The target is arsenate reductase from Chitinophagaceae, possibly a single domain of it: MITLLHINTCSKSRCALDFVQTSHQEFEIRDYIADPLNKAELQDLLEKLKAKPLDIIRKGALLFKEQYEGKVLSDAEWIEVLVEHPALLERPILIDGEVALVGRPPERIAAYLQTKG

The starting binder is a nanobody: QVQLVESGGGLVQAGGSLRLSCAVSGRISSTYAMGWFRQAPGKEREFVATILWSGGRTLYADSVKGRFTISRDTAKNMVFLQMNSLKIEDTALYYCAVGRVYEYDLYNDPDEYEYWGQGTQVTVSS

Predicted starting complex, target first:
């Protein structure tokens, strides 16, 4: 089962959605703004991504620049930032079982789907 | 539906000034931001400045801070970019854009912006 972490106002997220839809794979959409990931879900996601929390924070946001840029926080503290501010989560993200990837560029999602039988 | 029309571009000598305007038709929510982006030939679209429609909070690219000023007139549905102390590297096609923001935040990523104008050319000569 594919889960796409998605928001329709992001052009790359819409592009990834189109790739998933045209793949004819079984999938579901998670609107991670309206239905935010909790701490356990974020920890599981980071493990599948093989990534640090700071790697999936949108650093171009003014909120990040004003409150967090240049600070040295632990991974747990960065995860709490993402729990408190779901809109800081990078997107799109595809989750498929033990696999997760950030769709930037969204063609990474298309390539993954082509290798999936 | 939102439509954007830029104007005010042109040829200017280095050190000069230009003021860009963007006329916005349609409804603009208080949770929207208006931005200016630019694109030079062979380069990716680059963030310049953005302003929150409600309250007028701003974000600037480092390369334009102190030289460019974004402003808006909510009564006339317009956004402006005052460009002073222009440099040759400011030469680009300048786009106006509108996008939804969350928690009154502001974003420098063009992917956050849903509606775009066609652009107005700014050329800075030595």
């Amino acid at each position: 089962m594919i889960t796409l972490l998605h928001i329709n106002t992001c052009s790359k997220s819409r592009c990834a959605l189109d790739f998933v839809q045209t793949s004819h794979q079984e999938f579901e959409i998670r609107d991670y703004i309206a239905d935010p990931l909790n701490k356990a879900e974020l920890q599981d996601l980071l493990e599948k991504l093989k990534a640090k929390p700071l790697d999936i924070i949108r650093k171009g946001a003014l909120l990040f620049k004003e409150q967090y840029e240049g600070k040295v926080l632990s991974d747990a503290e960065w995860i709490e930032v993402l729990v408190e501010h779901p809109a800081l989560l990078e997107r799109p993200i595809l989750i498929d079982g033990e696999v997760a990837l950030v769709g930037r560029p969204p063609e990474r999602i298309a390539a993954y789907l082509q290798t999936k039988g | 539906q939102v439509q954007l029309v830029e104007s005010g571009g042109g040829l200017v000598q280095a050190g000069g000034s230009l003021r860009l305007s963007c006329a916005v038709s349609g409804r603009i929510s208080s949770t929207y931001a208006m931005g200016w982006f630019r694109q030079a030939p062979g380069k990716e679209r680059e963030f310049v400045a953005t302003i929150l429609w409600s309250g007028g909070r701003t974000l600037y690219a480092d390369s334009v801070k102190g030289r460019f000023t974004i402003s808006r007139d909510t009564a006339k549905n317009m956004v402006f970019l005052q460009m002073n102390s222009l440099k040759i590297e400011d030469t680009a096609l300048y786009y106006c854009a509108v996008g939804r923001v969350y928690e009154y935040d502001l974003y420098n990523d063009p992917d956050e912006y849903e509606y775009w104008g066609q652009g107005t050319q700014v050329t800075v000569s030595s």

The site combines a basic patch (target K12, R58, R91 and R104), a largely nonpolar stretch from G60 to L63, and a surface formed by I7, T9, I33 and A87. The nanobody meets it mainly through CDR3, with CDR2 alongside. Numbering is sequential along each chain and follows no antibody scheme. All structures are computed, and each outcome reflects how a structure prediction model rates the interface, with nothing measured.

Binder L59, in CDR2, packs against target L62. What does L59→Y do?

Prediction: The variant is a far poorer predicted binder than the start, with no reliable pose. A large aromatic ring may not fit where leucine does.

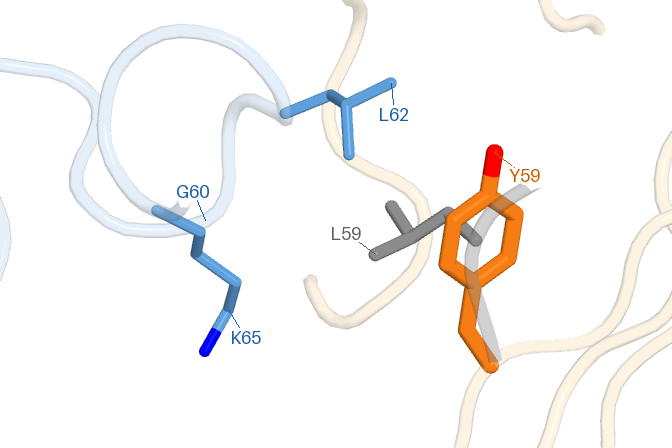
L59→Y beside target G60, L62 and K65, with the old side chain gray, the new one orange and target residues blue. The close-ups each come from a single predicted structure, whose polar contacts are dashed; some don't hold up in repeat predictions, and the text doesn't count them.

In CDR3, L106 packs on target L62 and shares a backbone hydrogen bond with it, while N108 rests on target G60. How does L106→I/N108→Y fare?

Prediction: Again the result is a far poorer predicted binder, and the model cannot place it confidently. Isoleucine's branch near the backbone or tyrosine's bulk could disturb the loop, but their effects cannot be separated.

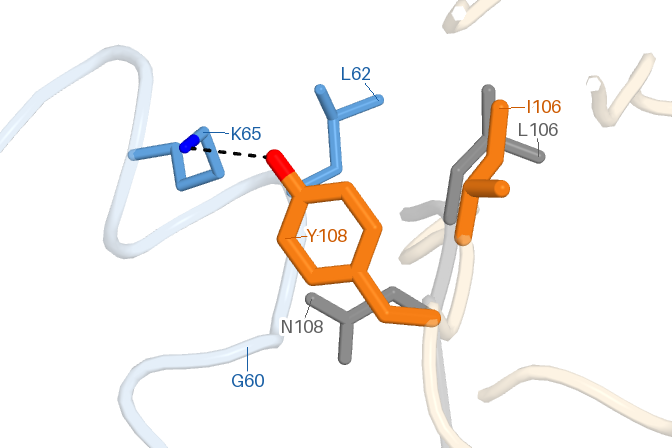
L106→I/N108→Y with target G60, L62 and K65.

What about L106→E alone, at that same contact with target L62?

Prediction: This is a far poorer predicted binder, without a dependable pose. Glutamate can still make backbone hydrogen bonds, so the likelier problem is a charge replacing leucine's nonpolar packing.

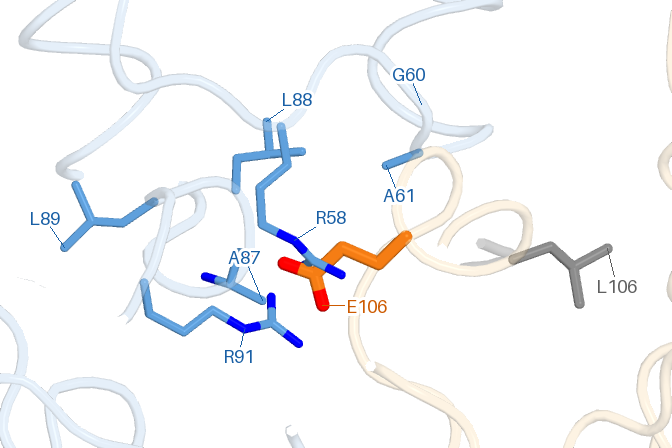
L106→E, laid onto the earlier pose, among target R58, G60, A61, A87, L88, L89 and R91.

CDR3's R100 packs on target T9, and L106 on target L62. What follows from R100→L/L106→F?

Prediction: A far poorer predicted binder results, its placement uncertain. Phenylalanine keeps position 106 nonpolar, so shape may matter there too, though the change at 100 could be responsible.

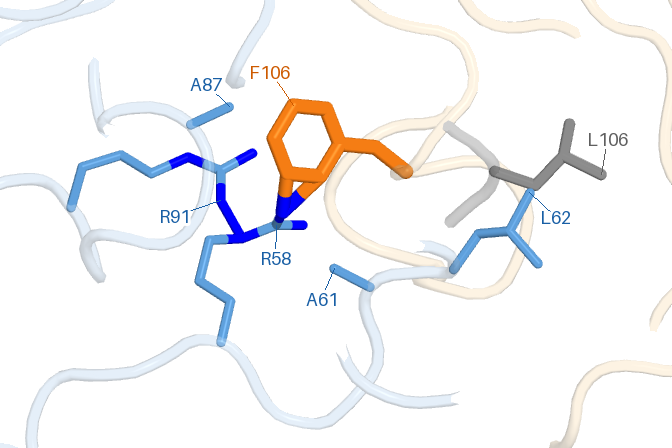
L106→F with target R58, A61, L62, A87 and R91.

V101, in CDR3, has no steady contact with the target. What is the effect of V101→T?

Prediction: The variant is a better predicted binder and becomes the running best. T101 makes no steady contact either, so contacts do not explain the gain. A hydroxyl on a side chain of similar shape may suit the loop or its solvent exposure.

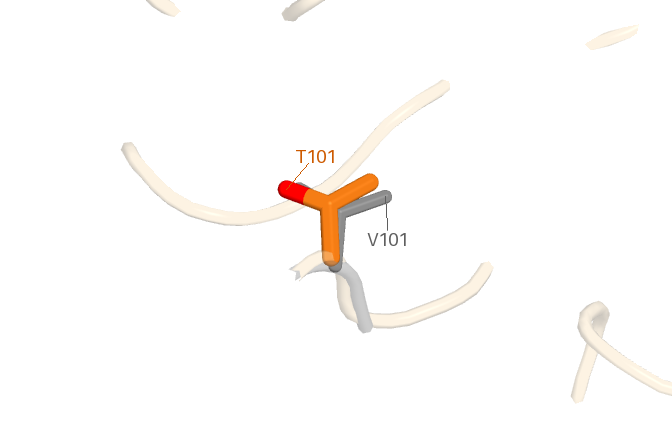
V101→T, with no target residue near enough to draw.

In the running best, CDR3's Y107 packs on target A61. D111 hydrogen-bonds to target S11, packs on K12 and forms salt bridges with K12 and R104. How does Y107→L/D111→W compare?

Prediction: It is a far poorer predicted binder, and no trustworthy pose emerges. An aromatic ring is removed from one spot and an acid from the basic patch, and either loss might suffice.

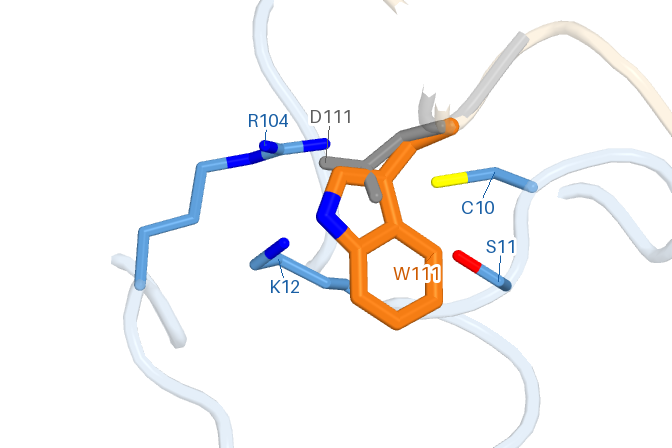
D111→W, laid onto the earlier pose, near target C10, S11, K12 and R104.

Also in CDR3, E103 hydrogen-bonds to target H85, and N108 lies against target G60. What happens with E103→S/N108→S?

Prediction: The pair gives a far poorer predicted binder whose docking is unresolved. Serine is polar but may be too short to reach these partners. Neither change is tested alone.

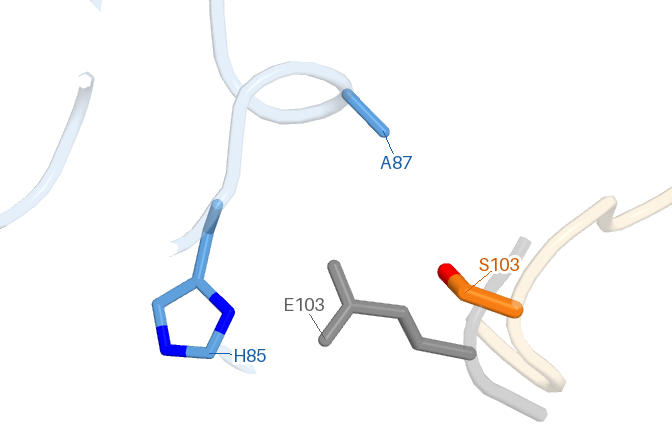
E103→S, laid onto the earlier pose, with target H85 and A87.

What does D111→Q do by itself, where the aspartate engages target S11, K12 and R104?

Prediction: The model finds no convincing pose, and the variant is a far poorer predicted binder. Glutamine can hydrogen-bond but is longer and neutral, which suggests that this spot needs a compact negative charge.

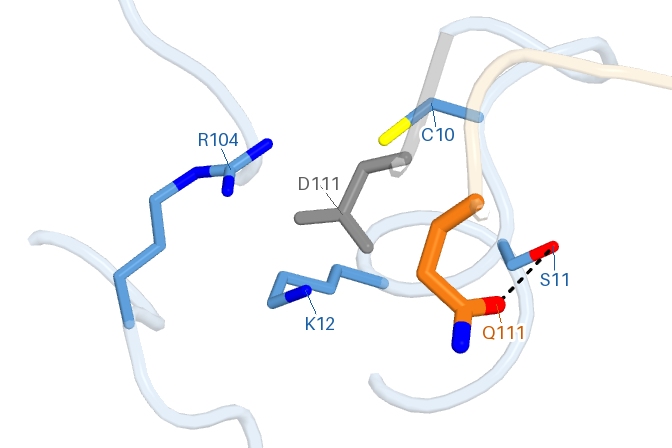
D111→Q facing target C10, S11, K12 and R104.

And Y107→I, replacing the ring that lies on target A61?

Prediction: This too is a far poorer predicted binder, with no settled position. Nonpolar character alone seems insufficient. Tyrosine's flat face may cover the small alanine in a way that a branched aliphatic chain cannot.

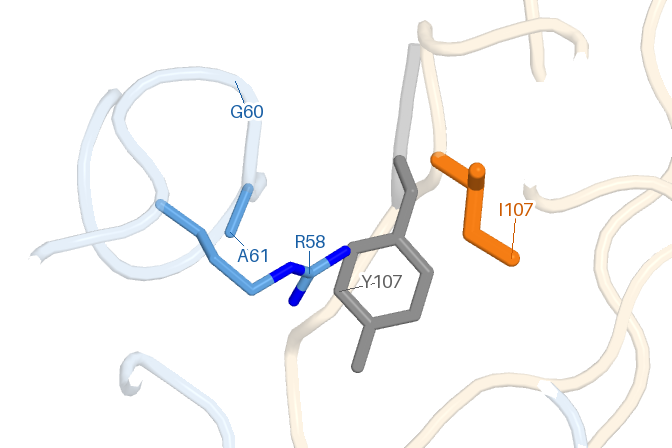
Y107→I next to target R58, G60 and A61.

CDR3's Y102 hydrogen-bonds to target T9 and packs on I33 and A87, while binder L59 touches target L62. Where does L59→Y/Y102→V lead?

Prediction: It leads to a far poorer predicted binder that cannot be docked with confidence. L59→Y has already had that effect alone, so little can be inferred about valine at 102.

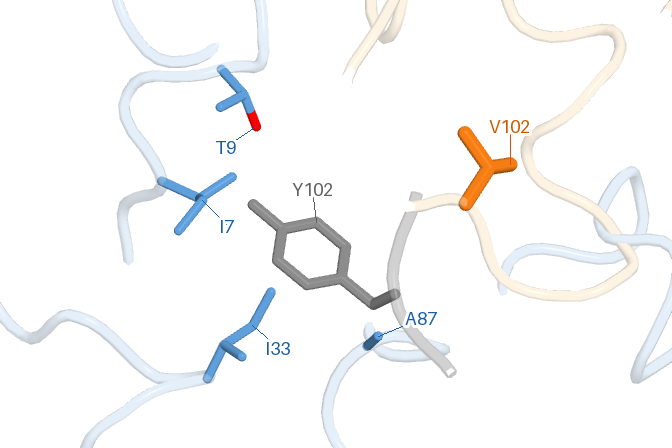
Y102→V, laid onto the earlier pose, with target I7, T9, I33 and A87.

In the running best, R100 only grazes target T9. What comes of R100→Q?

Prediction: The variant is about as good a predicted binder, and the running best stays. Q100 also just brushes T9, and binder E114 stops packing on that residue. The positive charge at 100 appears dispensable.

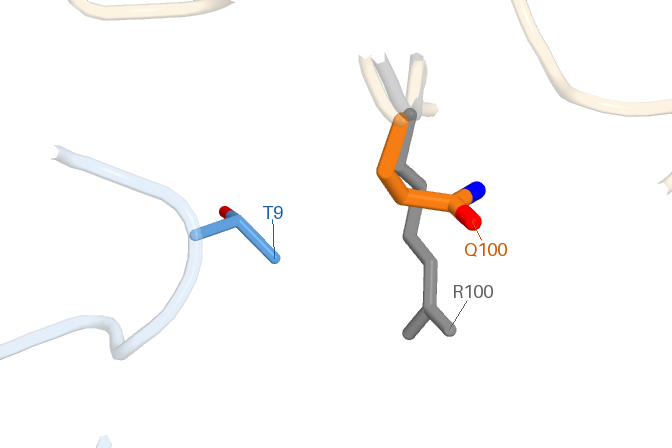
R100→Q near target T9.

T58, in the binder's CDR2, makes only glancing contact with target L62. How does T58→S fare?

Prediction: It is neither a better nor a poorer predicted binder, and is not kept. S58 has no steady contact, and binder L59 loses its packing on target L62. That particular contact can evidently loosen at little predicted cost.

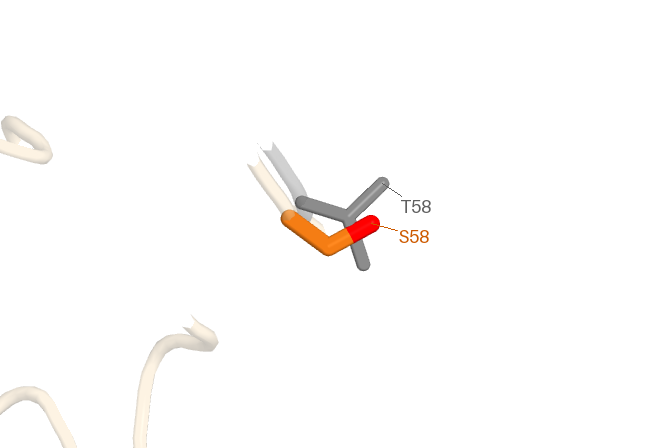
T58→S, with no target residue close enough to show.

What does Y102→G do on its own, given the tyrosine's contacts with target T9, I33 and A87?

Prediction: The variant is a far poorer predicted binder and lacks a credible pose. Glycine gives up the ring's packing and the hydrogen bond together, and it may also make CDR3 floppier.

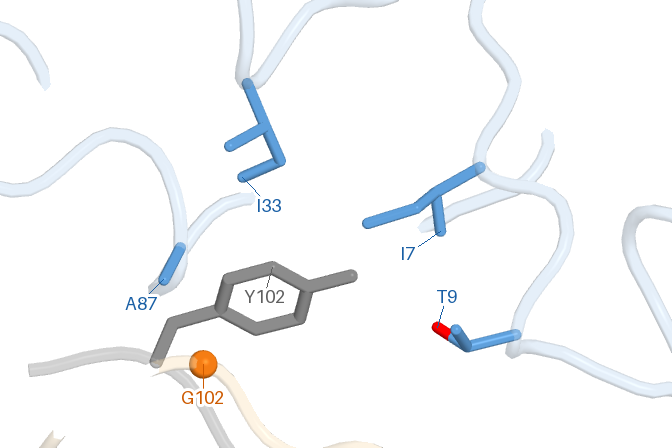
Y102→G with target I7, T9, I33 and A87.

CDR3's E112 forms salt bridges with target R58 and R91. What follows from E112→D, which shortens the acid by one carbon?

Prediction: This is a far better predicted binder and takes over as the running best. D112 keeps the bridges to R58 and R91. Binder D109 gains one to target R91, although it also comes close to the like-charged target E90, and binder L59 now packs on target K65. The shorter acid plausibly seats the loop more snugly against the basic patch.

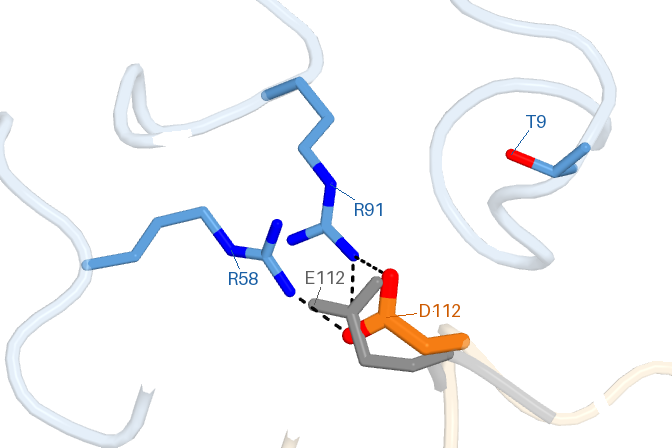
E112→D with target T9, R58 and R91.

G55, in CDR2, makes no lasting contact with the target. What is the effect of G55→S?

Prediction: The variant is a comparable predicted binder, so the running best is unchanged. S55 finds no steady partner either. Binder D109 is no longer close to target E90, but easing that repulsion brings no evident gain.

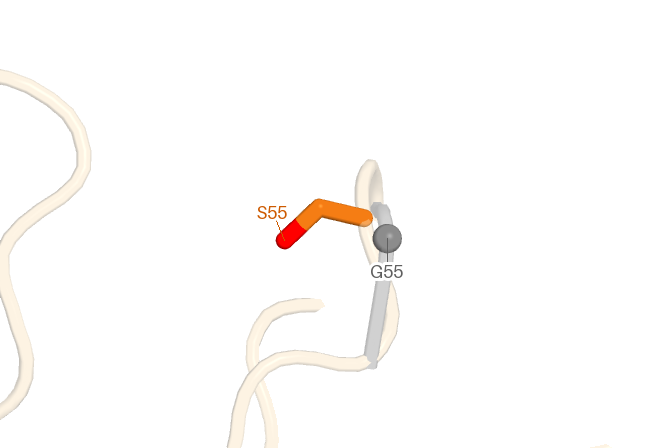
G55→S, with no target residue within drawing range.

Neither T31 in CDR1 nor E114 in CDR3 touches the target steadily in the running best. How does T31→N/E114→Q compare?

Prediction: A better predicted binder results, and both changes are carried forward. Q114 packs on target T9 and hydrogen-bonds to its backbone, while N31 has no steady contact. Binder Y102 regains packing on target I7, and binder D109 is again clear of target E90. An amide can donate a hydrogen bond where a carboxylate cannot, which offers a plausible explanation, but no variant separates the two changes.

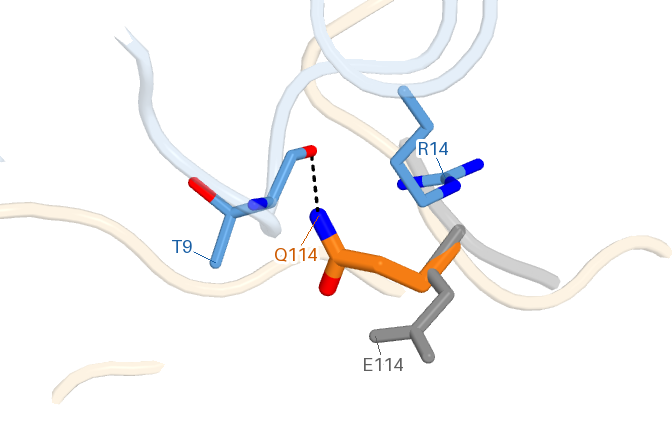
E114→Q beside target T9 and R14.

Binder L59 now packs on target L62 and K65. What does L59→V do?

Prediction: The variant is a far poorer predicted binder and is set aside. V59 still touches L62 but no longer reaches K65. Since the larger tyrosine also fares badly, leucine's size and shape seem to suit this position, though the lost contact may not explain the whole drop.

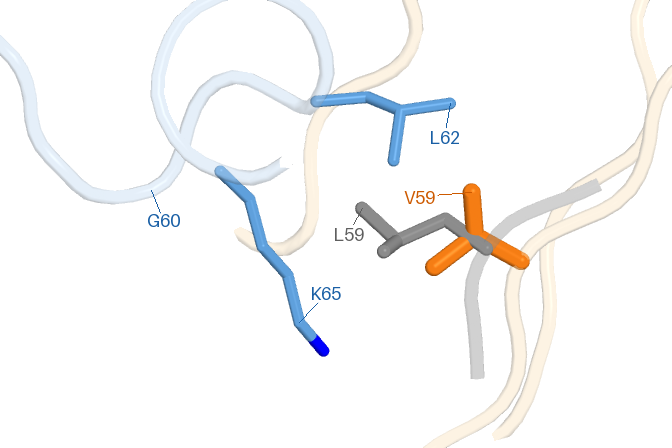
L59→V with target G60, L62 and K65.

CDR3's D109 forms salt bridges with target R91 and R104. D111 bridges to target K12 and R104, packs on K12 and hydrogen-bonds to S11, partly through the backbone. What happens with D109→W/D111→V?

Prediction: The result is a far poorer predicted binder with no well-defined pose. Nonpolar side chains probably leave the basic patch short of partners. Because changing D111 alone is already costly, the contribution of D109 remains unknown.

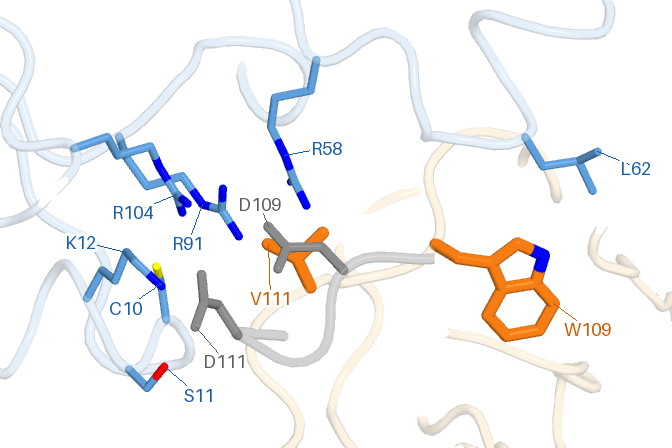
D109→W/D111→V, laid onto the earlier pose, among target C10, S11, K12, R58, L62, R91 and R104.

The best design overall carries T31→N/V101→T/E112→D/E114→Q. It is a far better predicted binder than the start, and its interface is modelled with confidence: QVQLVESGGGLVQAGGSLRLSCAVSGRISSNYAMGWFRQAPGKEREFVATILWSGGRTLYADSVKGRFTISRDTAKNMVFLQMNSLKIEDTALYYCAVGRTYEYDLYNDPDDYQYWGQGTQVTVSS

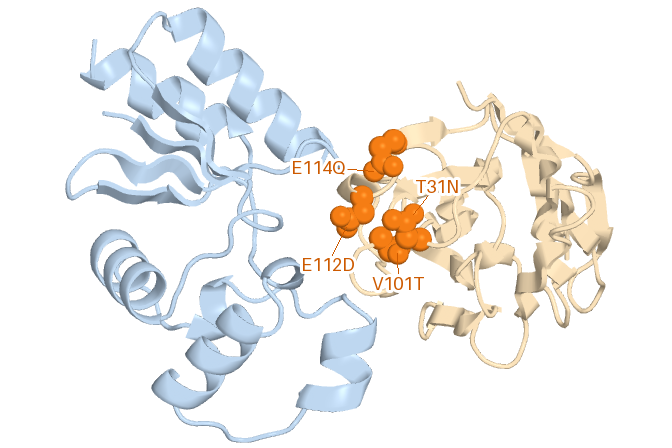
The final complex, with the target pale blue, the binder pale orange and side chains that differ from the start as orange spheres.

The predictions favor short acids facing the target's K12, R58, R91 and R104. Aspartate at binder 111 and 112 has direct support, while D109 joins the same network but is never changed alone. They also favor tyrosine at binder 102, against target I7, T9, I33 and A87, and at 107, against target R58 and A61. Leucine is preferred at binder 59 and 106, where both meet target L62.

Around this core, the modelled interface keeps binder R57 paired with target E66, D105 hydrogen-bonded to the backbone of target L62 and L63, E103 bonded to target H85, and N108 on target G60. None of these is tested singly. Threonine is favored at binder 101, and glutamine at 114 with asparagine at 31 as a pair. Binder positions 55, 58 and 100 tolerate the small polar or amide replacements tried.

The changes to avoid, by these predictions, are removing the charge at 111, giving up either aromatic ring, resizing the leucine at 59 and placing an acid at 106. The predicted gains come from conservative changes that preserve the existing anchors.